The target is a ketosteroid isomerase-like protein from Mucilaginibacter: MTNKEIIAQVIEAFDNSDGATITSHMTDDVEWHMLGDQVYSGIETVKKFFNDNQDMKVTSSLKNHIIADGDTIVVNGEITCTISNGDLCNMYYCDIYELENFRIKKLTSYIVDKKG

The starting binder is a nanobody of 126 residues: DVQLVESGGGLVQAGGSLRLSCAASGFTFSDDSMYWGRQAPGKGREWVSGISDDGGNTAYASSVKGRFTISRDNAKNTLYLQMNNLKPEDTALYYCVKFVYEYTGEDIPTVKETYWGQGTQVTVSS

The predicted pose of the binder on its target:
């Protein structure tokens, strides 16, 4: 059991829109920094984000690079999602995971909308 | 061919204890990390605990840390979860879980396949 294996499970959970699995891998004092948008501090706030966005479904996910160094893991790629109204999101992303004792302590997300 | 069979669930009062077991067959148990997951009614599935192949590393979800203890007996091909100080929010179907990873030259593997047991029900009354 390694940080790489834990993050592989979390990445699969993101691809499946599985907020319960994602948040179960986070610490109580987790911080999720969505840069250019807002910071979600604490596990209850992150759970609320997933509960409020249950209609968001990932329809396509491409991982361009995945780099691991100790307790830091970086994933960049591209994602397409839908919302229940039929609205689409197309984005480039870079996610930085920082782990403590096999749990996510901090997630930093750089998100760039694709031009349409 | 892979079989994971959970047992030891039941109805228990809040503050009580249960010990779950998972009998594994169809693979070399001592070569694999093993995990417990759970699913509460109407909720998504969540990770509970993990243990390395030799038992040297353990990890716990924050909601159960200090109350639950994962262990394994490689001679008996059995995974355990000791659950103490149970709370109503621990009510769930509990499964043991095995992942199969694919290493494609990236630093992080991908999950190729996941094996779940059928689960054992734990119900904690207030």
């Amino acid at each position: 059991m390694t940080n790489k294996e834990i993050i592989a499970q979390v990445i699969e959970a993101f691809d499946n829109s599985d907020g319960a699995t994602i948040t179960s891998h986070m610490t109580d004092d987790v911080e999720w920094h969505m840069l250019g948008d807002q910071v979600y501090s604490g596990i209850e706030t992150v759970k609320k984000f997933f509960n409020d966005n249950q209609d968001m479904k990932v329809t396509s996910s491409l991982k361009n690079h995945i780099i691991a160094d100790g307790d830091t893991i970086v994933v960049n790629g591209e994602i397409t999602c839908t919302i229940s109204n039929g609205d689409l999101c197309n984005m480039y992303y870079c996610d930085i995971y920082e782990l403590e004792n096999f749990r996510i302590k901090k997630l930093t997300s750089y998100i760039v909308d694709k031009k349409g | 061919d892979v079989q994971l069979v959970e047992s030891g669930g039941g109805l228990v009062q809040a503050g009580g204890s249960l010990r779950l077991s998972c009998a594994a067959s169809g693979f070399t148990f001592s070569d694999d990390s093993m995990y417990w997951g759970r699913q509460a009614p109407g909720k998504g599935r969540e990770w509970v605990s993990g243990i390395s192949d030799d038992g040297g590393n353990t990890a716990y979800a924050s909601s159960v840390k200090g109350r639950f203890t994962i262990s394994r007996d490689n001679a008996k091909n059995t995974l355990y979860l000791q659950m103490n100080n149970l709370k109503p929010e621990d009510t769930a179907l509990y499964y043991c879980v095995k992942f199969v990873y694919e290493y494609t030259g990236e630093d992080i593997p991908t999950v190729k396949e996941t094996y779940w047991g059928q689960g054992t029900q734990v119900t904690v009354s207030s």

The site is largely helical, taking in target Lys4, Glu5, Ala8, Gln9 and Glu12, along with Thr21, Ser24 and His25. Target loops add Met1, Phe102 and Arg103, and a strand adds His65 and Ile66. Numbering runs sequentially along each chain, without an antibody scheme. All structures and binding effects here are computed, and none has been tested by experiment. Each step alters the baseline, meaning the best design so far, and is compared with it.

Does changing binder Ile51 to Phe and Thr114 to Arg leave affinity intact?

Prediction: No, affinity is expected to drop sharply. Ile51 in CDR2 only grazes target Met1, as Thr114 in CDR3 does target Glu12. The variant has no reliable placement on the target. Such faint contacts do not explain the loss, and neither substitution can be blamed alone.

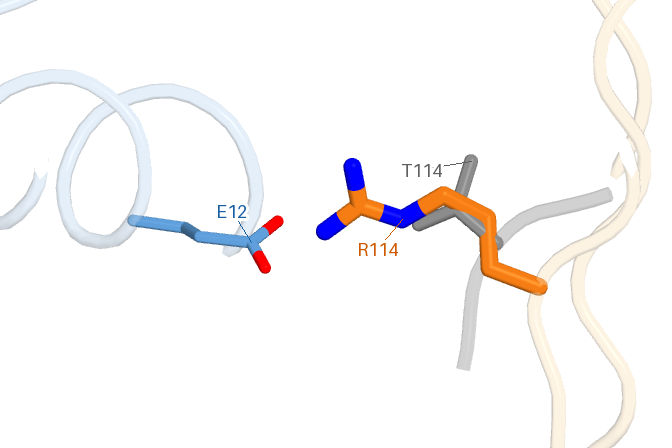
Binder Thr114 to Arg is overlaid on the baseline pose near target Glu12, with the old side chain gray, the new one orange and the target blue. The close-ups each come from a single predicted structure, whose polar contacts are dashed; the text goes by what most predictions agree on, which may be fewer bonds.

What is binder Ala59 to Leu likely to do to binding?

Prediction: Likely diminish it. Both side chains rest against target Met1 and Phe102 from CDR2. Elsewhere, binder Arg45 loses its backbone-to-backbone hydrogen bond with target Thr21, and binder Ser62 switches its hydrogen bond from target Arg103 to Asp28. The bulkier leucine may nudge the framework out of position.

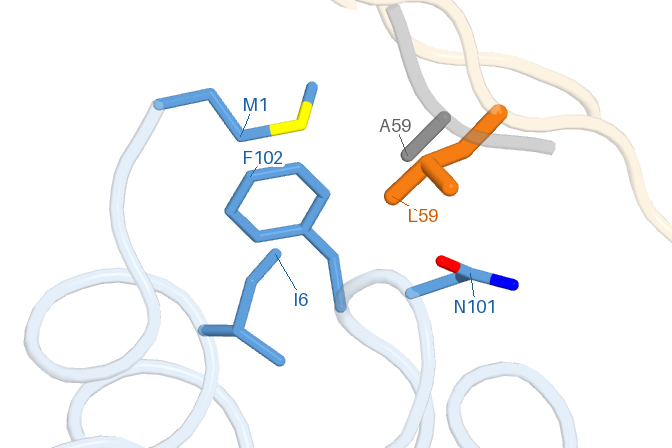
Binder Ala59 to Leu is shown with target Met1, Ile6, Asn101 and Phe102.

If Tyr103 to Lys goes into the binder, is the complex more or less stable?

Prediction: Less stable, as modelled. Tyr103 in CDR3 brushes target Glu5, while lysine finds no lasting partner despite its complementary charge. The Arg45 backbone pairing with target Thr21 goes, as does the packing of binder Tyr101 on target Ala8 and binder Asp107 on target Ile67. Perhaps the tyrosine helps shape its loop.

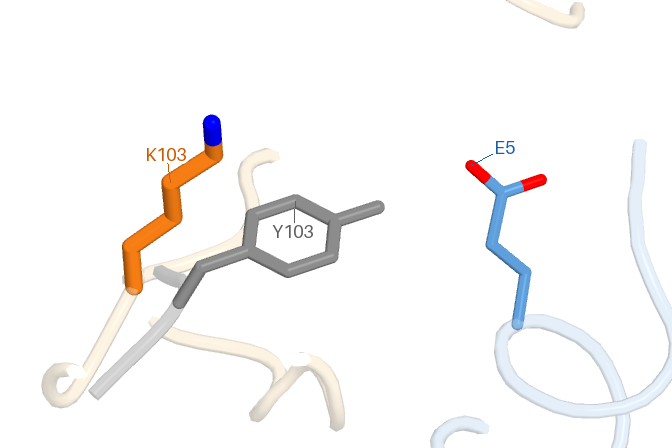
Binder Tyr103 to Lys is shown with target Glu5.

Can you tell me whether Gly50 to Leu with Tyr103 to Arg affects how the binder binds?

Prediction: It seems to: computed binding weakens greatly. Gly50 in CDR2 lightly touches target Met1, as Tyr103 does target Glu5, and afterward no dependable binding arrangement emerges. Leucine needs far more room than glycine, but this step cannot separate the two substitutions.

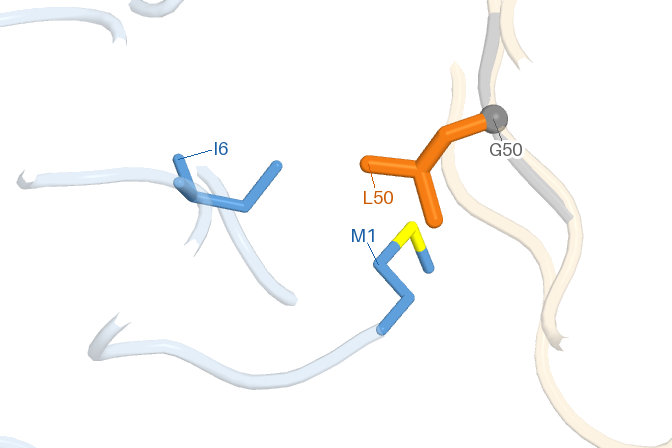
Binder Gly50 to Leu is overlaid on the baseline pose near target Met1 and Ile6.

Does binder Tyr103 to Arg, by itself, leave affinity intact?

Prediction: No, predicted affinity falls steeply. Tyrosine's contact with target Glu5 is marginal, yet with arginine the whole binder's placement becomes uncertain. This substitution is therefore enough for a loss like the previous one, and the effect of Gly50 to Leu stays unknown.

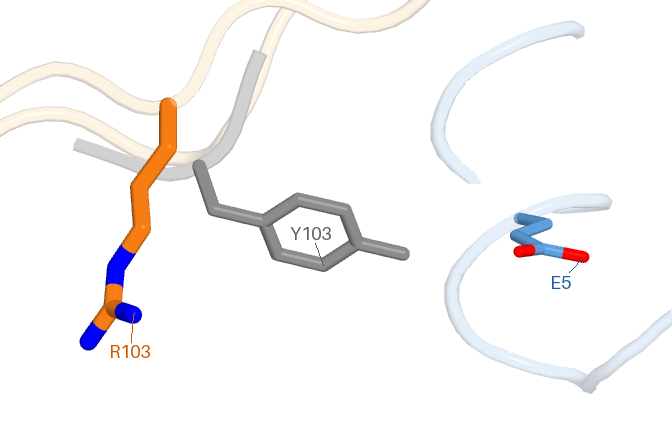
Binder Tyr103 to Arg is overlaid on the baseline pose near target Glu5.

What is binder Phe99 to Ala likely to do to binding?

Prediction: Likely diminish it greatly. Phe99 in CDR3 lies against target Gln9, and the alanine variant has no convincing bound position. A methyl group probably cannot cover the helix surface that the ring covers.

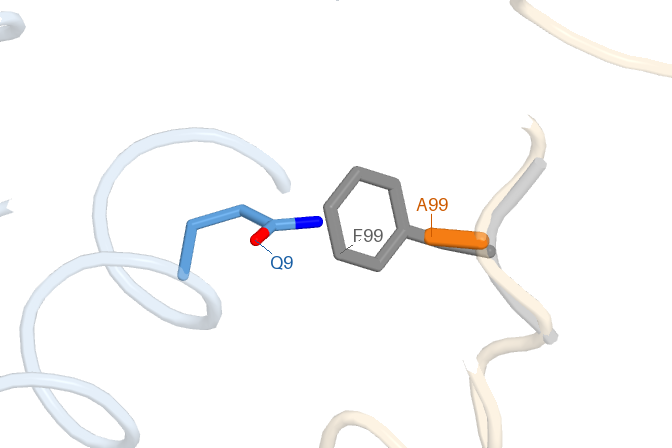
Binder Phe99 to Ala is shown with target Gln9.

If Tyr101 to Arg and Tyr103 to Ser go into the binder, is the complex more or less stable?

Prediction: Far less stable, as computed. Tyr101 leans on target Glu5 and Ala8 and hydrogen bonds to Gln9, while Tyr103 skims Glu5. With both CDR3 rings gone, no trustworthy complex emerges. Either loss could be responsible.

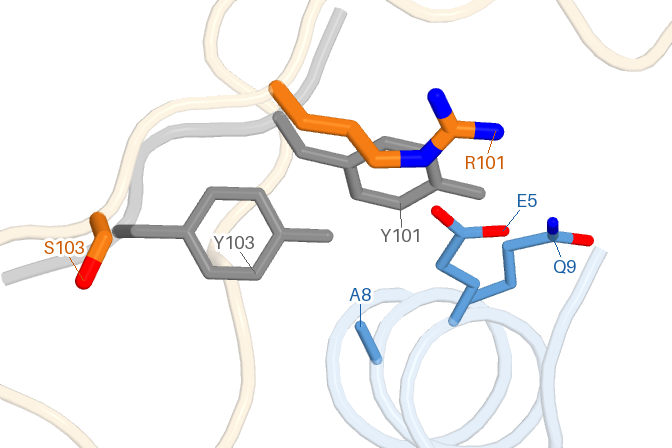
Binder Tyr101 to Arg and Tyr103 to Ser are overlaid on the baseline pose near target Glu5, Ala8 and Gln9.

Can you tell me whether Phe99 to Leu affects how the binder binds?

Prediction: It seems to: modelled binding weakens severely. Leucine keeps a sizeable hydrophobic group at the position facing target Gln9, yet the binder cannot be placed reliably. Together with the alanine result, this suggests that the ring's size or flat shape matters.

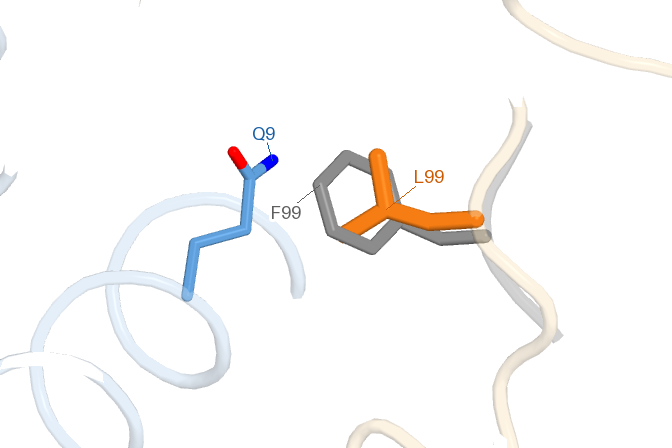
Binder Phe99 to Leu is shown with target Gln9.

Does binder Tyr103 to Leu leave affinity intact?

Prediction: No, a large drop is expected. The light touch on target Glu5 gives way to an uncertain pose. Leucine is neutral, so positive charge cannot explain every loss here. A structural role for tyrosine would fit lysine, arginine and leucine alike.

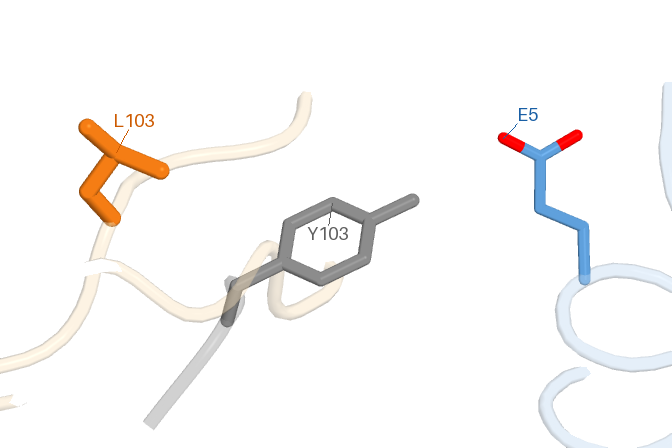
Binder Tyr103 to Leu is overlaid on the baseline pose near target Glu5.

What is binder Gly105 to Asn likely to do to binding?

Prediction: Likely enhance it, and Asn105 joins the baseline. Neither residue keeps steady contact with the target. Binder Pro109 gains packing on target Ala8, while binder Ala59 leaves target Met1, and binder Asp107 loses target Ile67 and its hydrogen bond to the Ala68 backbone. These exchanges do not explain the gain, though replacing a flexible glycine may steady CDR3.

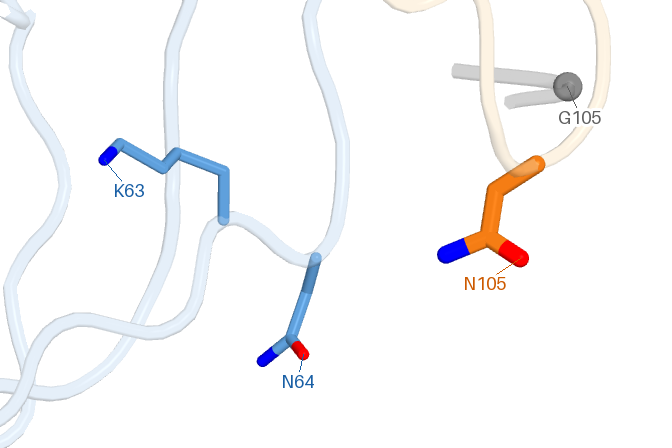
Binder Gly105 to Asn is shown near target Lys63 and Asn64, with the earlier binder overlaid on the new pose.

If Ile108 to Phe goes into the binder, is the complex more or less stable?

Prediction: More stable, as modelled, and Phe108 is carried forward. In the baseline entering this step, Ile108 in CDR3 rests on target His65 and Ile66. Phenylalanine rests on Ile66. It gains no new partner, but its broad ring may fit this hydrophobic part of the strand better.

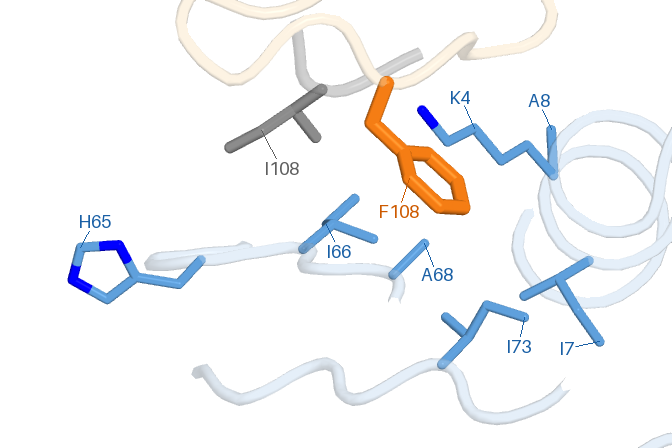
Binder Ile108 to Phe is shown with target Lys4, Ile7, Ala8, His65, Ile66, Ala68 and Ile73.

Can you tell me whether Ser33 to Pro with Glu106 to Ala affects how the binder binds?

Prediction: It seems to: predicted binding weakens greatly. Ser33 in CDR1 sits against target Met1 and hydrogen bonds to its backbone, whereas Glu106 in CDR3 has no regular target partner. The variant's placement is unresolved. Proline cannot donate a hydrogen bond and constrains the backbone, which is a plausible cause, but the alanine may also contribute.

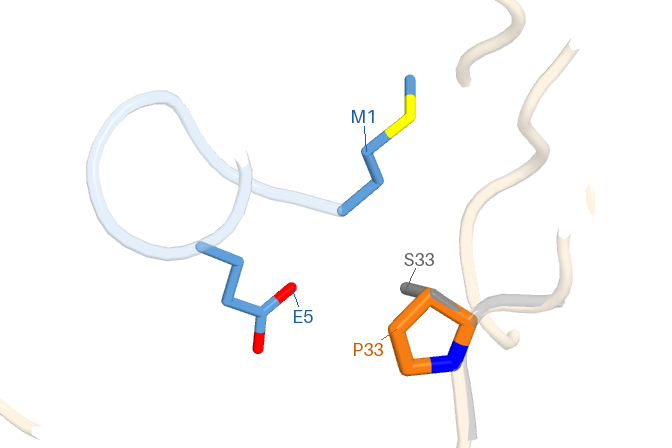
Binder Ser33 to Pro is overlaid on the baseline pose near target Met1 and Glu5.

Does binder Val111 to Asn leave affinity intact?

Prediction: No, computed affinity drops sharply. Val111 in CDR3 nestles against target Ala8, Gln9 and Glu12, and asparagine yields no credible pose. Even polar residues offer nonpolar stretches of side chain, which probably suit valine better than an amide needing hydrogen bond partners.

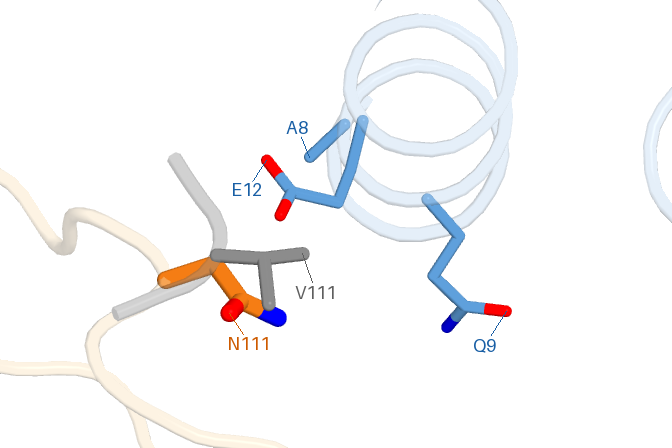
Binder Val111 to Asn is overlaid on the baseline pose near target Ala8, Gln9 and Glu12.

What is binder Ile51 to Gln likely to do to binding?

Prediction: Likely nothing, and the baseline keeps Ile51. Both residues make only glancing contact with target Met1, so this side chain seems to contribute little directly to the interface.

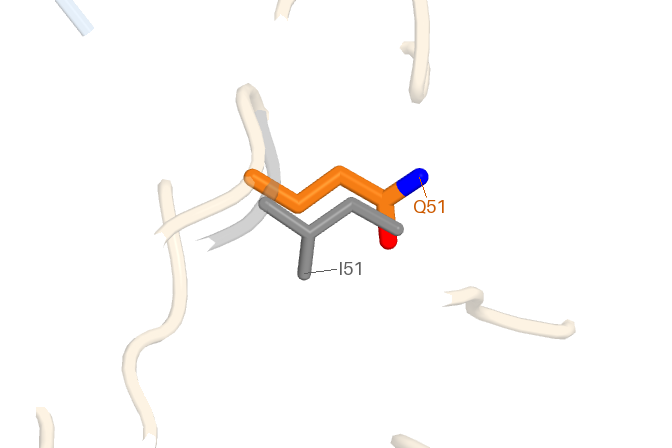
Binder Ile51 to Gln is shown with no target residue near enough to draw.

If Asn57 to Thr and Val111 to Ile go into the binder, is the complex more or less stable?

Prediction: More stable, as computed, and both enter the baseline. In CDR2, Asn57 meets target Phe102, while threonine, with its methyl group, also reaches Met1. Ile111 keeps valine's packing on target Gln9 and Glu12 but loses Ala8. Added nonpolar surface may help at either position, though neither can be credited alone.

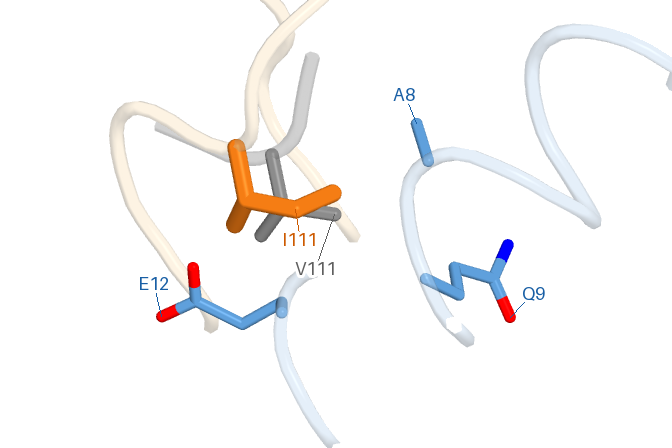
Binder Val111 to Ile is shown with target Ala8, Gln9 and Glu12.

Can you tell me whether Asp107 to Tyr affects how the binder binds?

Prediction: It seems to: binding is expected to weaken greatly. Asp107 in CDR3 hydrogen bonds through its backbone to target Lys4. With tyrosine, the binder shifts, and the new residue merely grazes the target's own Ile111. Since the lost bond uses the backbone, the added bulk or missing charge may act by changing how the loop sits.

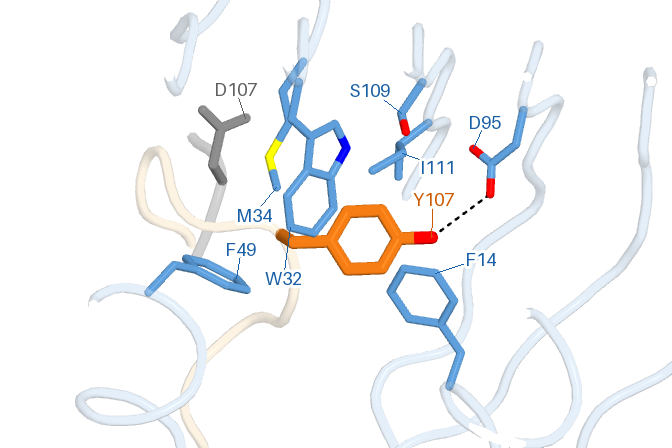
Binder Asp107 to Tyr is shown with target residues including Phe14, Trp32, Phe49 and Ile111, with the earlier binder overlaid on the new pose.

The best design carries Asn57 to Thr, Gly105 to Asn, Ile108 to Phe and Val111 to Ile, and is predicted to bind far better than the start: DVQLVESGGGLVQAGGSLRLSCAASGFTFSDDSMYWGRQAPGKGREWVSGISDDGGTTAYASSVKGRFTISRDNAKNTLYLQMNNLKPEDTALYYCVKFVYEYTNEDFPTIKETYWGQGTQVTVSS

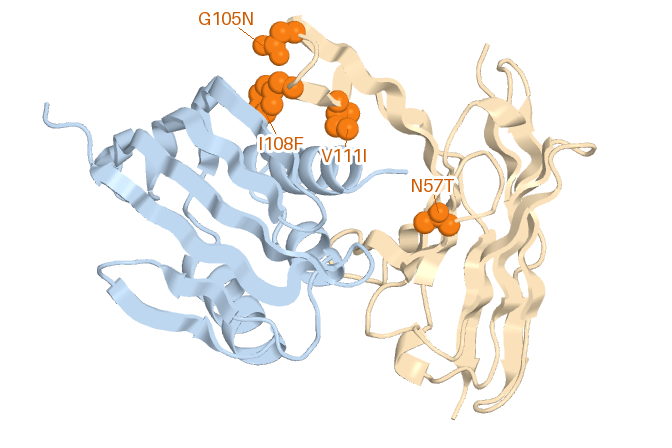
The final complex shows the target in pale blue and the binder in pale orange, with side chains that differ from the start as orange spheres.

So what does this target want from a binder? Along the target helix from Lys4 to Glu12, the predictions favor aromatic rings at binder Phe99 and Tyr101, a branched hydrophobic residue at 111, and retaining Asp107. Binder Tyr35 and Tyr101 both hydrogen bond to target Gln9. On the target's strands they favor binder Phe108, which in the final design meets target Lys63, His65, Ile66 and Val75.

Around target Met1 and Phe102, the favored design has small side chains: Ser33, Thr57 and Ala59. Its framework residues Arg45, Trp47 and Ser62 hydrogen bond to target Thr21, Ser24 and Arg103 respectively, although no step tests them. Within CDR3, the predictions also favor Tyr103 and Asn105, despite little direct contact with the target.

They disfavor replacing the rings at binder positions 99 and 103 with nonaromatic side chains, enlarging Ala59 to leucine, putting a polar amide at 111, or putting a bulky tyrosine at 107.